# A nanobody against arsenate reductase

The starting design is a nanobody of 117 residues that sits against a largely helical, alanine-rich surface of arsenate reductase from Sphingomonadaceae.

Target sequence: MTVKVERGIRAGMKATIYHNPRCGTSRNALAILEEAGAVVTIVEYLKTPPSRETLARLYAKAGITPRQGLRVKEPAAAALAGAPDDAILDAMAADPILIERPIVKTEKGVVLARPADKVREVL

Starting nanobody: QVQLAESGGGLVQPGGSLRLSCSASGGSFFNNYTGWYRQAPGKQRELVASIFEPGRAYTNYADSVKGRFTISRDNVEKRVYLEMNNLKPEDTAVYYCNAKRGDDQYWGQGTQVTVSS

In silico complex, binder last:
């Protein structure tokens, strides 16, 4: 395994985390990114919700469906049990608590980091 | 600060009906999700019905109340109702209104429903 570091210019891996600071898994994922030396952009998605289009692109790049990104612990998720993917995306855009977290995006890809160690798949 | 208030509880005979109402105050709060929960003595609080209306409405019911209870939302009056028909002694409980906004959760103080001969 080789990590590429260029002399004179440190090109740290850029990472974006869709983060909930009240979530232990989300905090653990952030810690892994920081340990790896990533240049981290933190998006608190409950305060600054991603657009429907951004969510769709994140899930597509992660190789999962919107339903696989749905936070099933939320009571509203049960009401969406028969809903198509488009309706799930619309619901997530209207109520971002429905977005399972954390989502981590790097130059190598996107992962839903549950468990948090899955972040290493995109480092 | 969001505050929820339930009303409409009472004593009814088996087979009777009640309509519960939940309202919210505290600024411009009006969320997309409201749930009705109930708690009988010695039991854990359980979901009875919920409504999620991010655009169109999606509803969910506990199996024990399907066909007997109806949840609805009045966006003008900013109220959520639980219409309870064909009430049974097993429906006796304190009924709580629940609303969520982001990561925060709000509960009312509860309204007693007693179904007794």
């Amino acid at each position: 395994m080789t990590v590429k570091v260029e002399r004179g210019i440190r090109a740290g891996m850029k990472a974006t985390i869709y983060h909930n600071p009240r979530c232990g898994t989300s905090r653990n994922a952030l810690a892994i990114l920081e340990e790896a030396g990533a240049v981290v952009t933190i998006v608190e998605y409950l305060k600054t919700p991603p657009s429907r289009e951004t969510l769709a692109r994140l899930y597509a790049k992660a190789g999962i469906t919107p339903r696989q990104g749905l936070r099933v612990k939320e009571p509203a998720a049960a009401a969406l049990a028969g809903a198509p993917d488009d309706a799930i995306l619309d619901a997530m855009a209207a109520d971002p608590i429905l977005i399972e977290r954390p989502i981590v995006k790097t130059e190598k890809g996107v992962v839903l980091a549950r468990p948090a160690d899955k972040v290493r798949e995109v480092l | 600060q969001v505050q929820l208030a339930e009303s409409g509880g009472g004593l009814v005979q088996p087979g009777g009906s009640l309509r519960l109402s939940c309202s919210a105050s505290g600024g411009s709060f009006f969320n997309n999700y409201t749930g009705w929960y109930r708690q009988a003595p010695g039991k854990q609080r359980e979901l009875v019905a919920s409504i999620f209306e991010p655009g169109r409405a999606y509803t969910n019911y506990a199996d024990s109340v399907k066909g007997r209870f109806t949840i609805s939302r009045d966006n003008v009056e900013k109220r959520v109702y639980l219409e309870m028909n064909n009430l049974k002694p097993e429906d006796t409980a304190v009924y709580y209104c629940n609303a969520k906004r982001g990561d925060d959760q709000y509960w009312g103080q509860g309204t007693q429903v007693t179904v007794s001969s």

Residues are numbered sequentially along each chain, not by an antibody convention. All structures and binding changes described here are computational predictions, not experimental observations.

The binder's CDR2 covers the nonpolar part of the site. Its Phe52 lies against target Ala76, Leu80, Ala91, Asp95 and Leu98, flanked by Pro54 on target Ala91 and Tyr58 on target Ala79 and Leu80. Tyr33 of CDR1 rests on target Pro75 and Ala76, and framework Asn60 on target Ala78 and Ala79. CDR3 supplies the polar links: Lys100 forms a salt bridge with target Glu74, Asp104 forms another with target Arg22, and Asp103 hydrogen-bonds to target Asn20.

## The nonpolar patch beneath CDR2

Versus the running best, here the starting design, Phe52Val is predicted to bind worse. The phenyl ring spans a patch that includes target Leu80 and Leu98, whereas the valine mutant has no reliable placement on the target. A short, branched side chain plausibly cannot cover the same ground, and Phe52 stays.

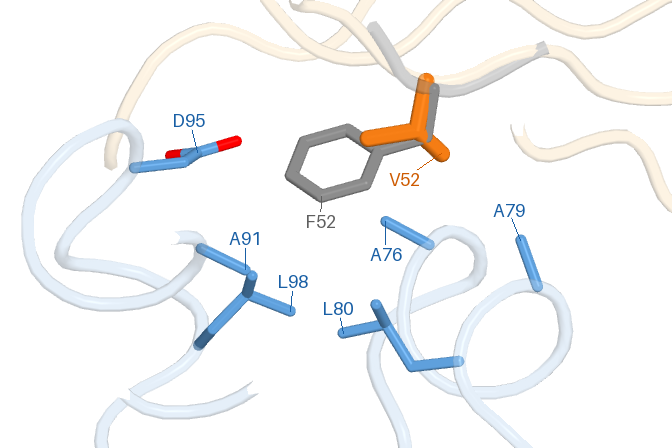
Phe52Val laid onto the earlier pose, with the old side chain gray, the new one orange and target residues, including Ala76, Leu80 and Leu98, blue. These views use one predicted model apiece and draw its polar contacts as dashes; a bond that most other predictions lack is treated as absent in the text.

Under Phe52Leu, the computed affinity of the binder moves downward. Leucine is nonpolar and longer than valine, but this mutant also lacks a dependable pose, so its contacts cannot be compared with those of the ring. In the starting design, nonpolar character alone seems insufficient, and phenylalanine is retained.

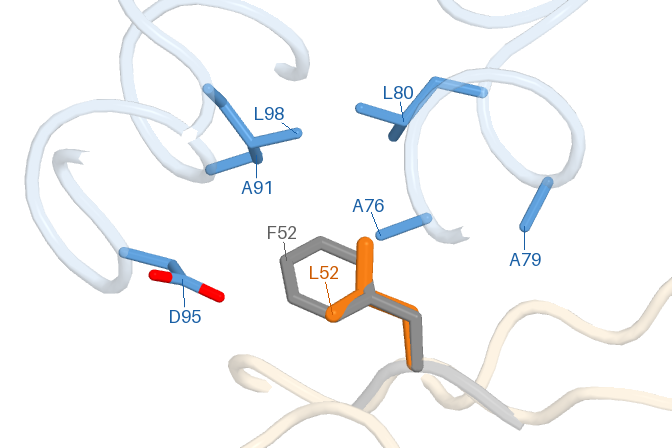
Phe52Leu laid onto the earlier pose, near target Ala76, Leu80, Ala91 and Leu98.

## The polar borders of the site

If the binder undergoes Asp103Tyr, its complex with the target is expected to form far more readily. Tyrosine preserves the hydrogen bond that aspartate makes to target Asn20, and also lies against target Arg22, Leu46 and Ile97. The likely advantage is that a phenol side chain can satisfy a polar partner while burying nonpolar surface.

Elsewhere, binder Tyr58 reaches target Ala83, and the backbone of binder Gly102 gains a hydrogen bond to target Asp95, which loses its contact with binder Phe52. This mutant becomes the running best.

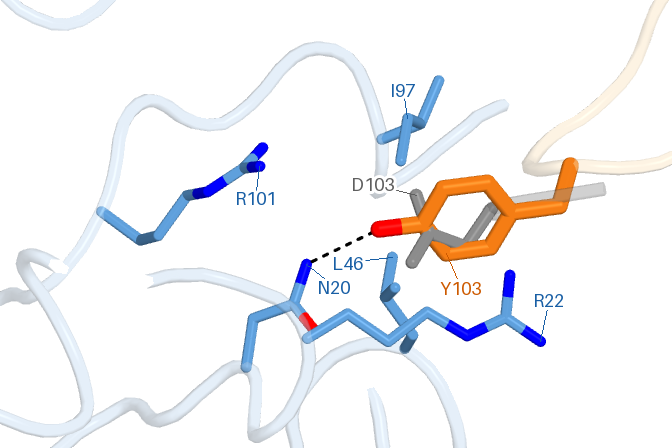
Asp103Tyr with target Asn20, Arg22, Leu46 and Ile97.

Introducing Gly55Lys into the binder raises its predicted affinity for the target. Glycine at this CDR2 position has no lasting contact, but lysine lies along target Asp90 and forms a salt bridge with it. Pairing a long, positive side chain with this carboxylate probably accounts for the gain. Binder Pro54 now meets the same aspartate, and Lys55 is carried forward with Tyr103.

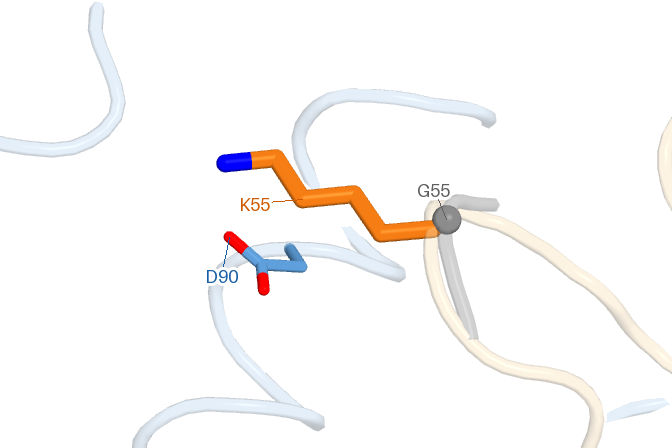
Gly55Lys beside target Asp90.

## Along the target from Glu74 to Ala87

Once Tyr58Arg is in the sequence, modelled affinity is far lower. In the running best, this tyrosine covers target Ala79, Leu80, Ala83 and Ala87; with arginine, no trustworthy arrangement of the complex emerges. None of those target side chains can compensate a positive charge, which may explain the size of the loss. Tyr58 is kept.

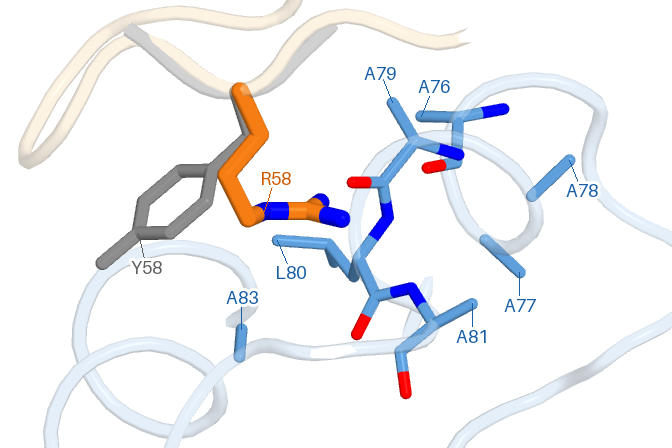
Tyr58Arg laid onto the earlier pose, beside target residues including Ala79, Leu80 and Ala83.

The computed verdict on Lys100Gly is a loss in affinity. Lysine pairs with target Glu74 and leans on target Pro75, while glycine holds no persistent contact. Removing both the charge and its hydrocarbon stem is the simplest explanation, although glycine may also loosen CDR3. The running best is unchanged.

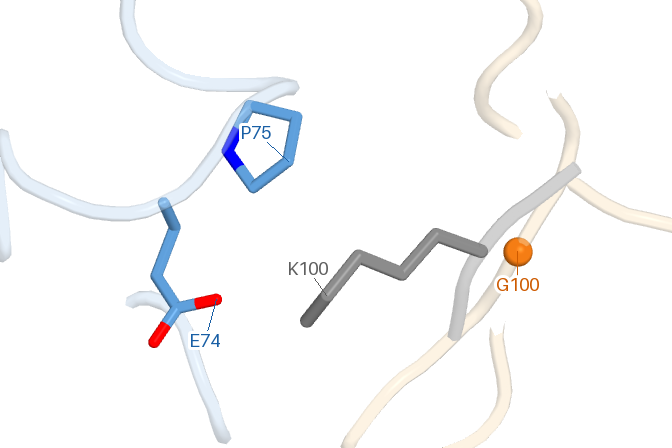
Lys100Gly with target Glu74 and Pro75.

## The rim around target Asp90 and Ala94

Versus the running best, Pro54Val + Arg101Lys is predicted to bind better. Proline contacts target Asp90 and Ala91, and valine keeps only Asp90. Binder Arg101 hydrogen-bonds to the backbone of target Ala94 and rests on target Asp95, whereas lysine merely grazes them. Binder Tyr58 meanwhile exchanges target Ala79 for Pro84.

These sparser contacts do not explain the improvement, and neither replacement can be credited separately. Both enter the running best.

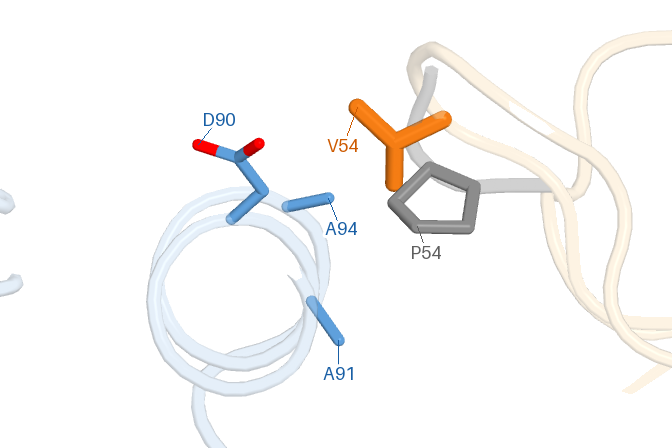
Pro54Val with target Asp90, Ala91 and Ala94.

Under Val54Tyr, predicted affinity stays about where it is. Tyrosine retains valine's contact with target Asp90 and extends to target Ala94, so the position has room for a ring, but the added contact brings no evident benefit. Val54 remains.

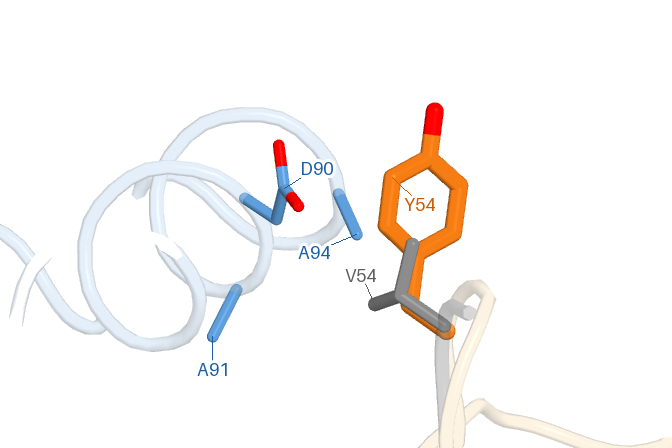
Val54Tyr with target Asp90, Ala91 and Ala94.

## The central patch and its neighbours

If the binder undergoes Phe52Ile + Tyr103Val, the complex is expected to form less readily. Isoleucine touches target Ala79 and Leu80 but gives up the ring's contacts with Ala76, Ala91 and Leu98. Valine loses the hydrogen bond to target Asn20 and the packing against Arg22 and Leu46, and only brushes Ile97.

Binder Val54 gains target Ala91 and Ala94, while binder Tyr58 leaves target Leu80. Losing either aromatic side chain could contribute to the decline, and neither replacement is kept.

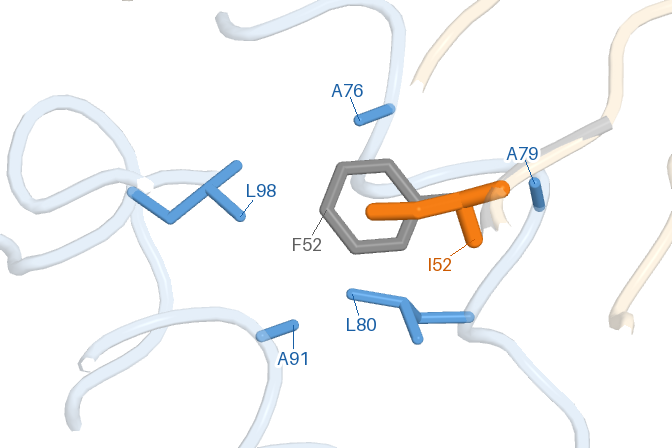
Phe52Ile with target Ala76, Ala79, Leu80, Ala91 and Leu98.

Introducing Asn32Thr into the binder leaves its computed affinity about the same. Both side chains at this CDR1 position only skim target Ala94, which suggests that little depends on the choice between them. Binder Lys101 settles against target Asp95 without a clear gain, and Asn32 stays.

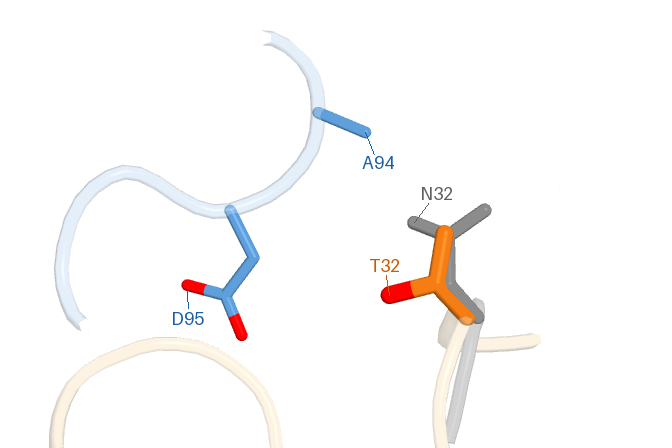
Asn32Thr near target Ala94 and Asp95.

Once Phe52Leu is in the sequence of the present running best, predicted affinity is essentially unchanged. Leucine holds target Ala76 and Leu80 but not Ala91 or Leu98. Binder Val54 picks up target Ala94, and binder Tyr58 shifts from target Leu80 to Ala79.

The same replacement is unfavourable in the starting design, so its effect depends on the surrounding sequence. Perhaps the interactions acquired since then steady the complex enough to tolerate a smaller side chain. Leucine offers no advantage, however, and Phe52 remains.

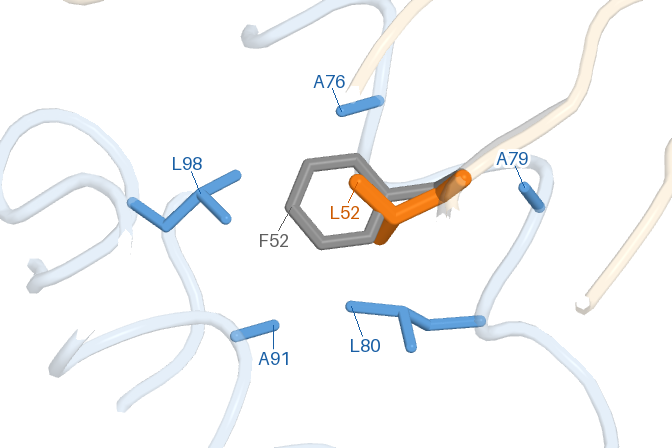
Phe52Leu with target Ala76, Ala79, Leu80, Ala91 and Leu98.

For Phe52His + Val54Tyr, the prediction is a large loss in affinity. The mutant cannot be placed with confidence, leaving the fate of the old contacts unknown. Because Val54Tyr alone is roughly neutral in this same background, suspicion falls on histidine or on the combination. A polar imidazole would be a poor match for target Ala76, Leu80, Ala91 and Leu98, which surround the phenyl ring. Both replacements are dropped.

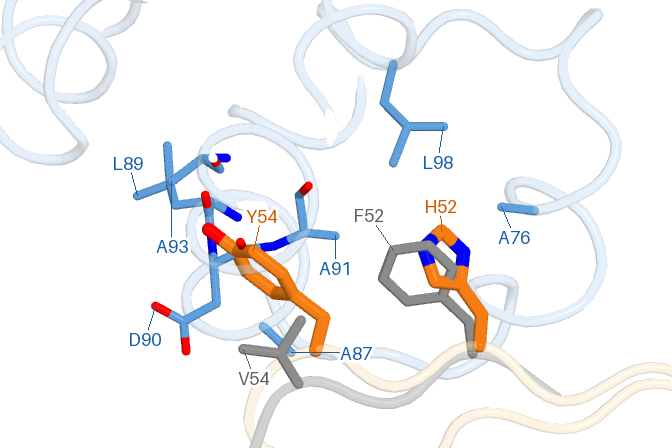
Phe52His + Val54Tyr laid onto the earlier pose, near target residues including Ala76, Asp90, Ala91 and Leu98.

## The flank around target Pro75 and Ala79

Versus the running best, Tyr58Met + Lys100Trp is modelled to bind far worse. It removes both the ring lying across target Leu80, Ala83, Pro84 and Ala87 and the charge that pairs with target Glu74, and no convincing pose results. Flexible methionine may cover the nonpolar surface less well, and tryptophan cannot form a salt bridge. Their shares of the loss cannot be separated, and the running best stands.

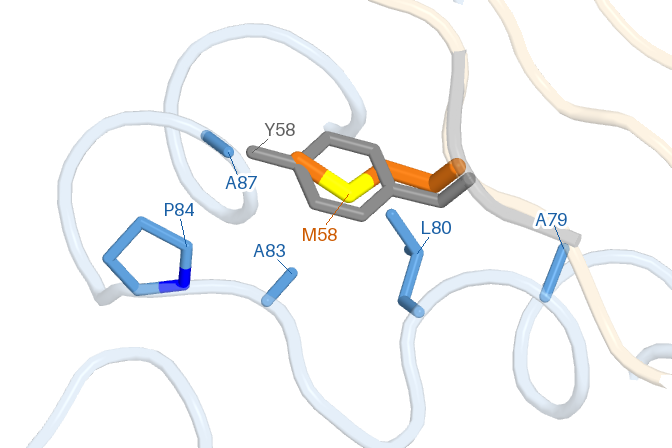
Tyr58Met with target Ala79, Leu80, Ala83, Pro84 and Ala87.

Under Thr59Asn + Lys101Val, expected affinity hardly moves. Binder position 59 has only a glancing contact with target Ala79 before and after. Lysine lightly touches target Ala94 and Asp95, and valine just Asp95, while binder Asn60 loses target Ala79. Both replaced positions appear peripheral in this design, and the pair is not adopted.

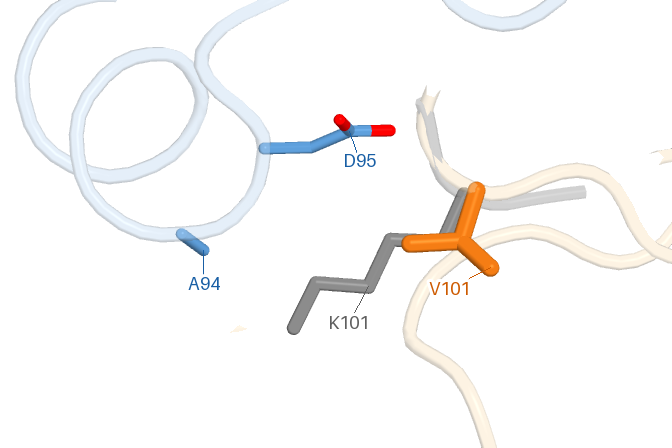
Lys101Val near target Ala94 and Asp95.

If the binder undergoes Tyr33Arg, its complex is predicted to form far less readily. The CDR1 tyrosine rests on target Pro75 and Ala76, whereas the arginine mutant has no well-defined binding position. Aromatic faces pack well against proline rings, and a charged guanidinium group probably suits this nonpolar spot poorly. Tyr33 is retained.

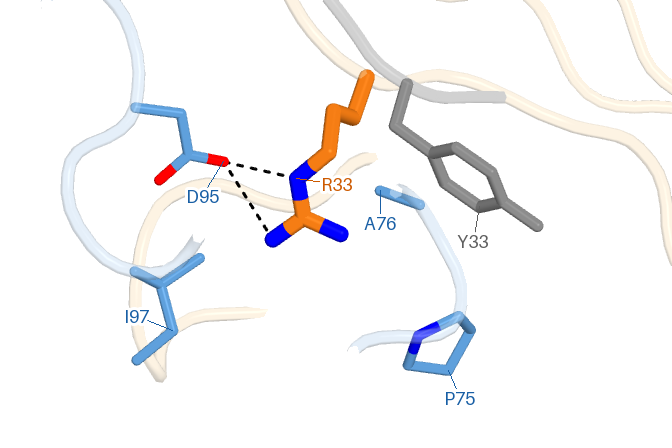
Tyr33Arg laid onto the earlier pose, near target Pro75, Ala76, Asp95 and Ile97.

Introducing Thr59Val into the binder roughly preserves its modelled affinity. The replacement exchanges a hydroxyl for a methyl group with little change of shape, and either residue scarcely reaches target Ala79. As with asparagine, the side chain seems too marginal to matter much. Thr59 stays.

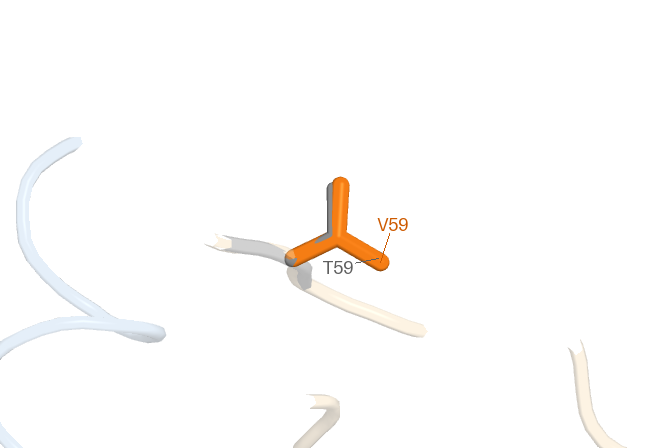
Thr59Val, with no target residue close enough to be drawn.

## The assembled interface

The best design overall carries Pro54Val + Gly55Lys + Arg101Lys + Asp103Tyr. It is predicted to bind far better than the starting nanobody, and its interface is modelled with confidence.

Final nanobody: QVQLAESGGGLVQPGGSLRLSCSASGGSFFNNYTGWYRQAPGKQRELVASIFEVKRAYTNYADSVKGRFTISRDNVEKRVYLEMNNLKPEDTAVYYCNAKKGYDQYWGQGTQVTVSS

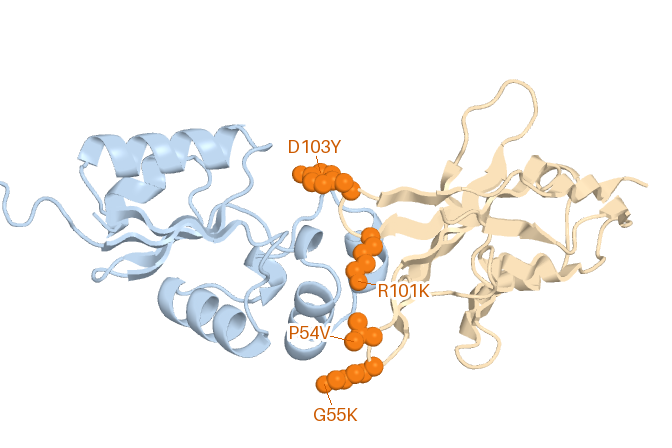
The whole final complex, with the target pale blue, the binder pale orange and the side chains that differ from the start as orange spheres.

The predictions favour a binder that covers this target's alanine, leucine and proline surface with aromatic side chains. Binder Tyr33 belongs over target Pro75 and Ala76, binder Phe52 against the patch around target Leu80 and Leu98, and binder Tyr58 across target Leu80, Ala83, Pro84 and Ala87. At binder position 103, tyrosine gives the largest predicted gain, apparently by adding packing while keeping the hydrogen bond to target Asn20.

Around these rings, the predictions favour positive charges opposite the target's carboxylates, with binder Lys55 facing Asp90 and binder Lys100 facing Glu74. Binder Val54 and Lys101 are supported only as a pair, and positions 32, 54, 59 and 101 tolerate the alternatives tried without a clear gain, provided the rings stay in place.

The changes to avoid are arginine at binder position 33 or 58, removal of the lysine at 100, and short, branched or polar substitutes for Phe52, although isoleucine and histidine are tested only alongside other replacements. Leucine there is tolerated in the improved design but not in the starting one, which leaves phenylalanine as the most dependable choice in these predictions.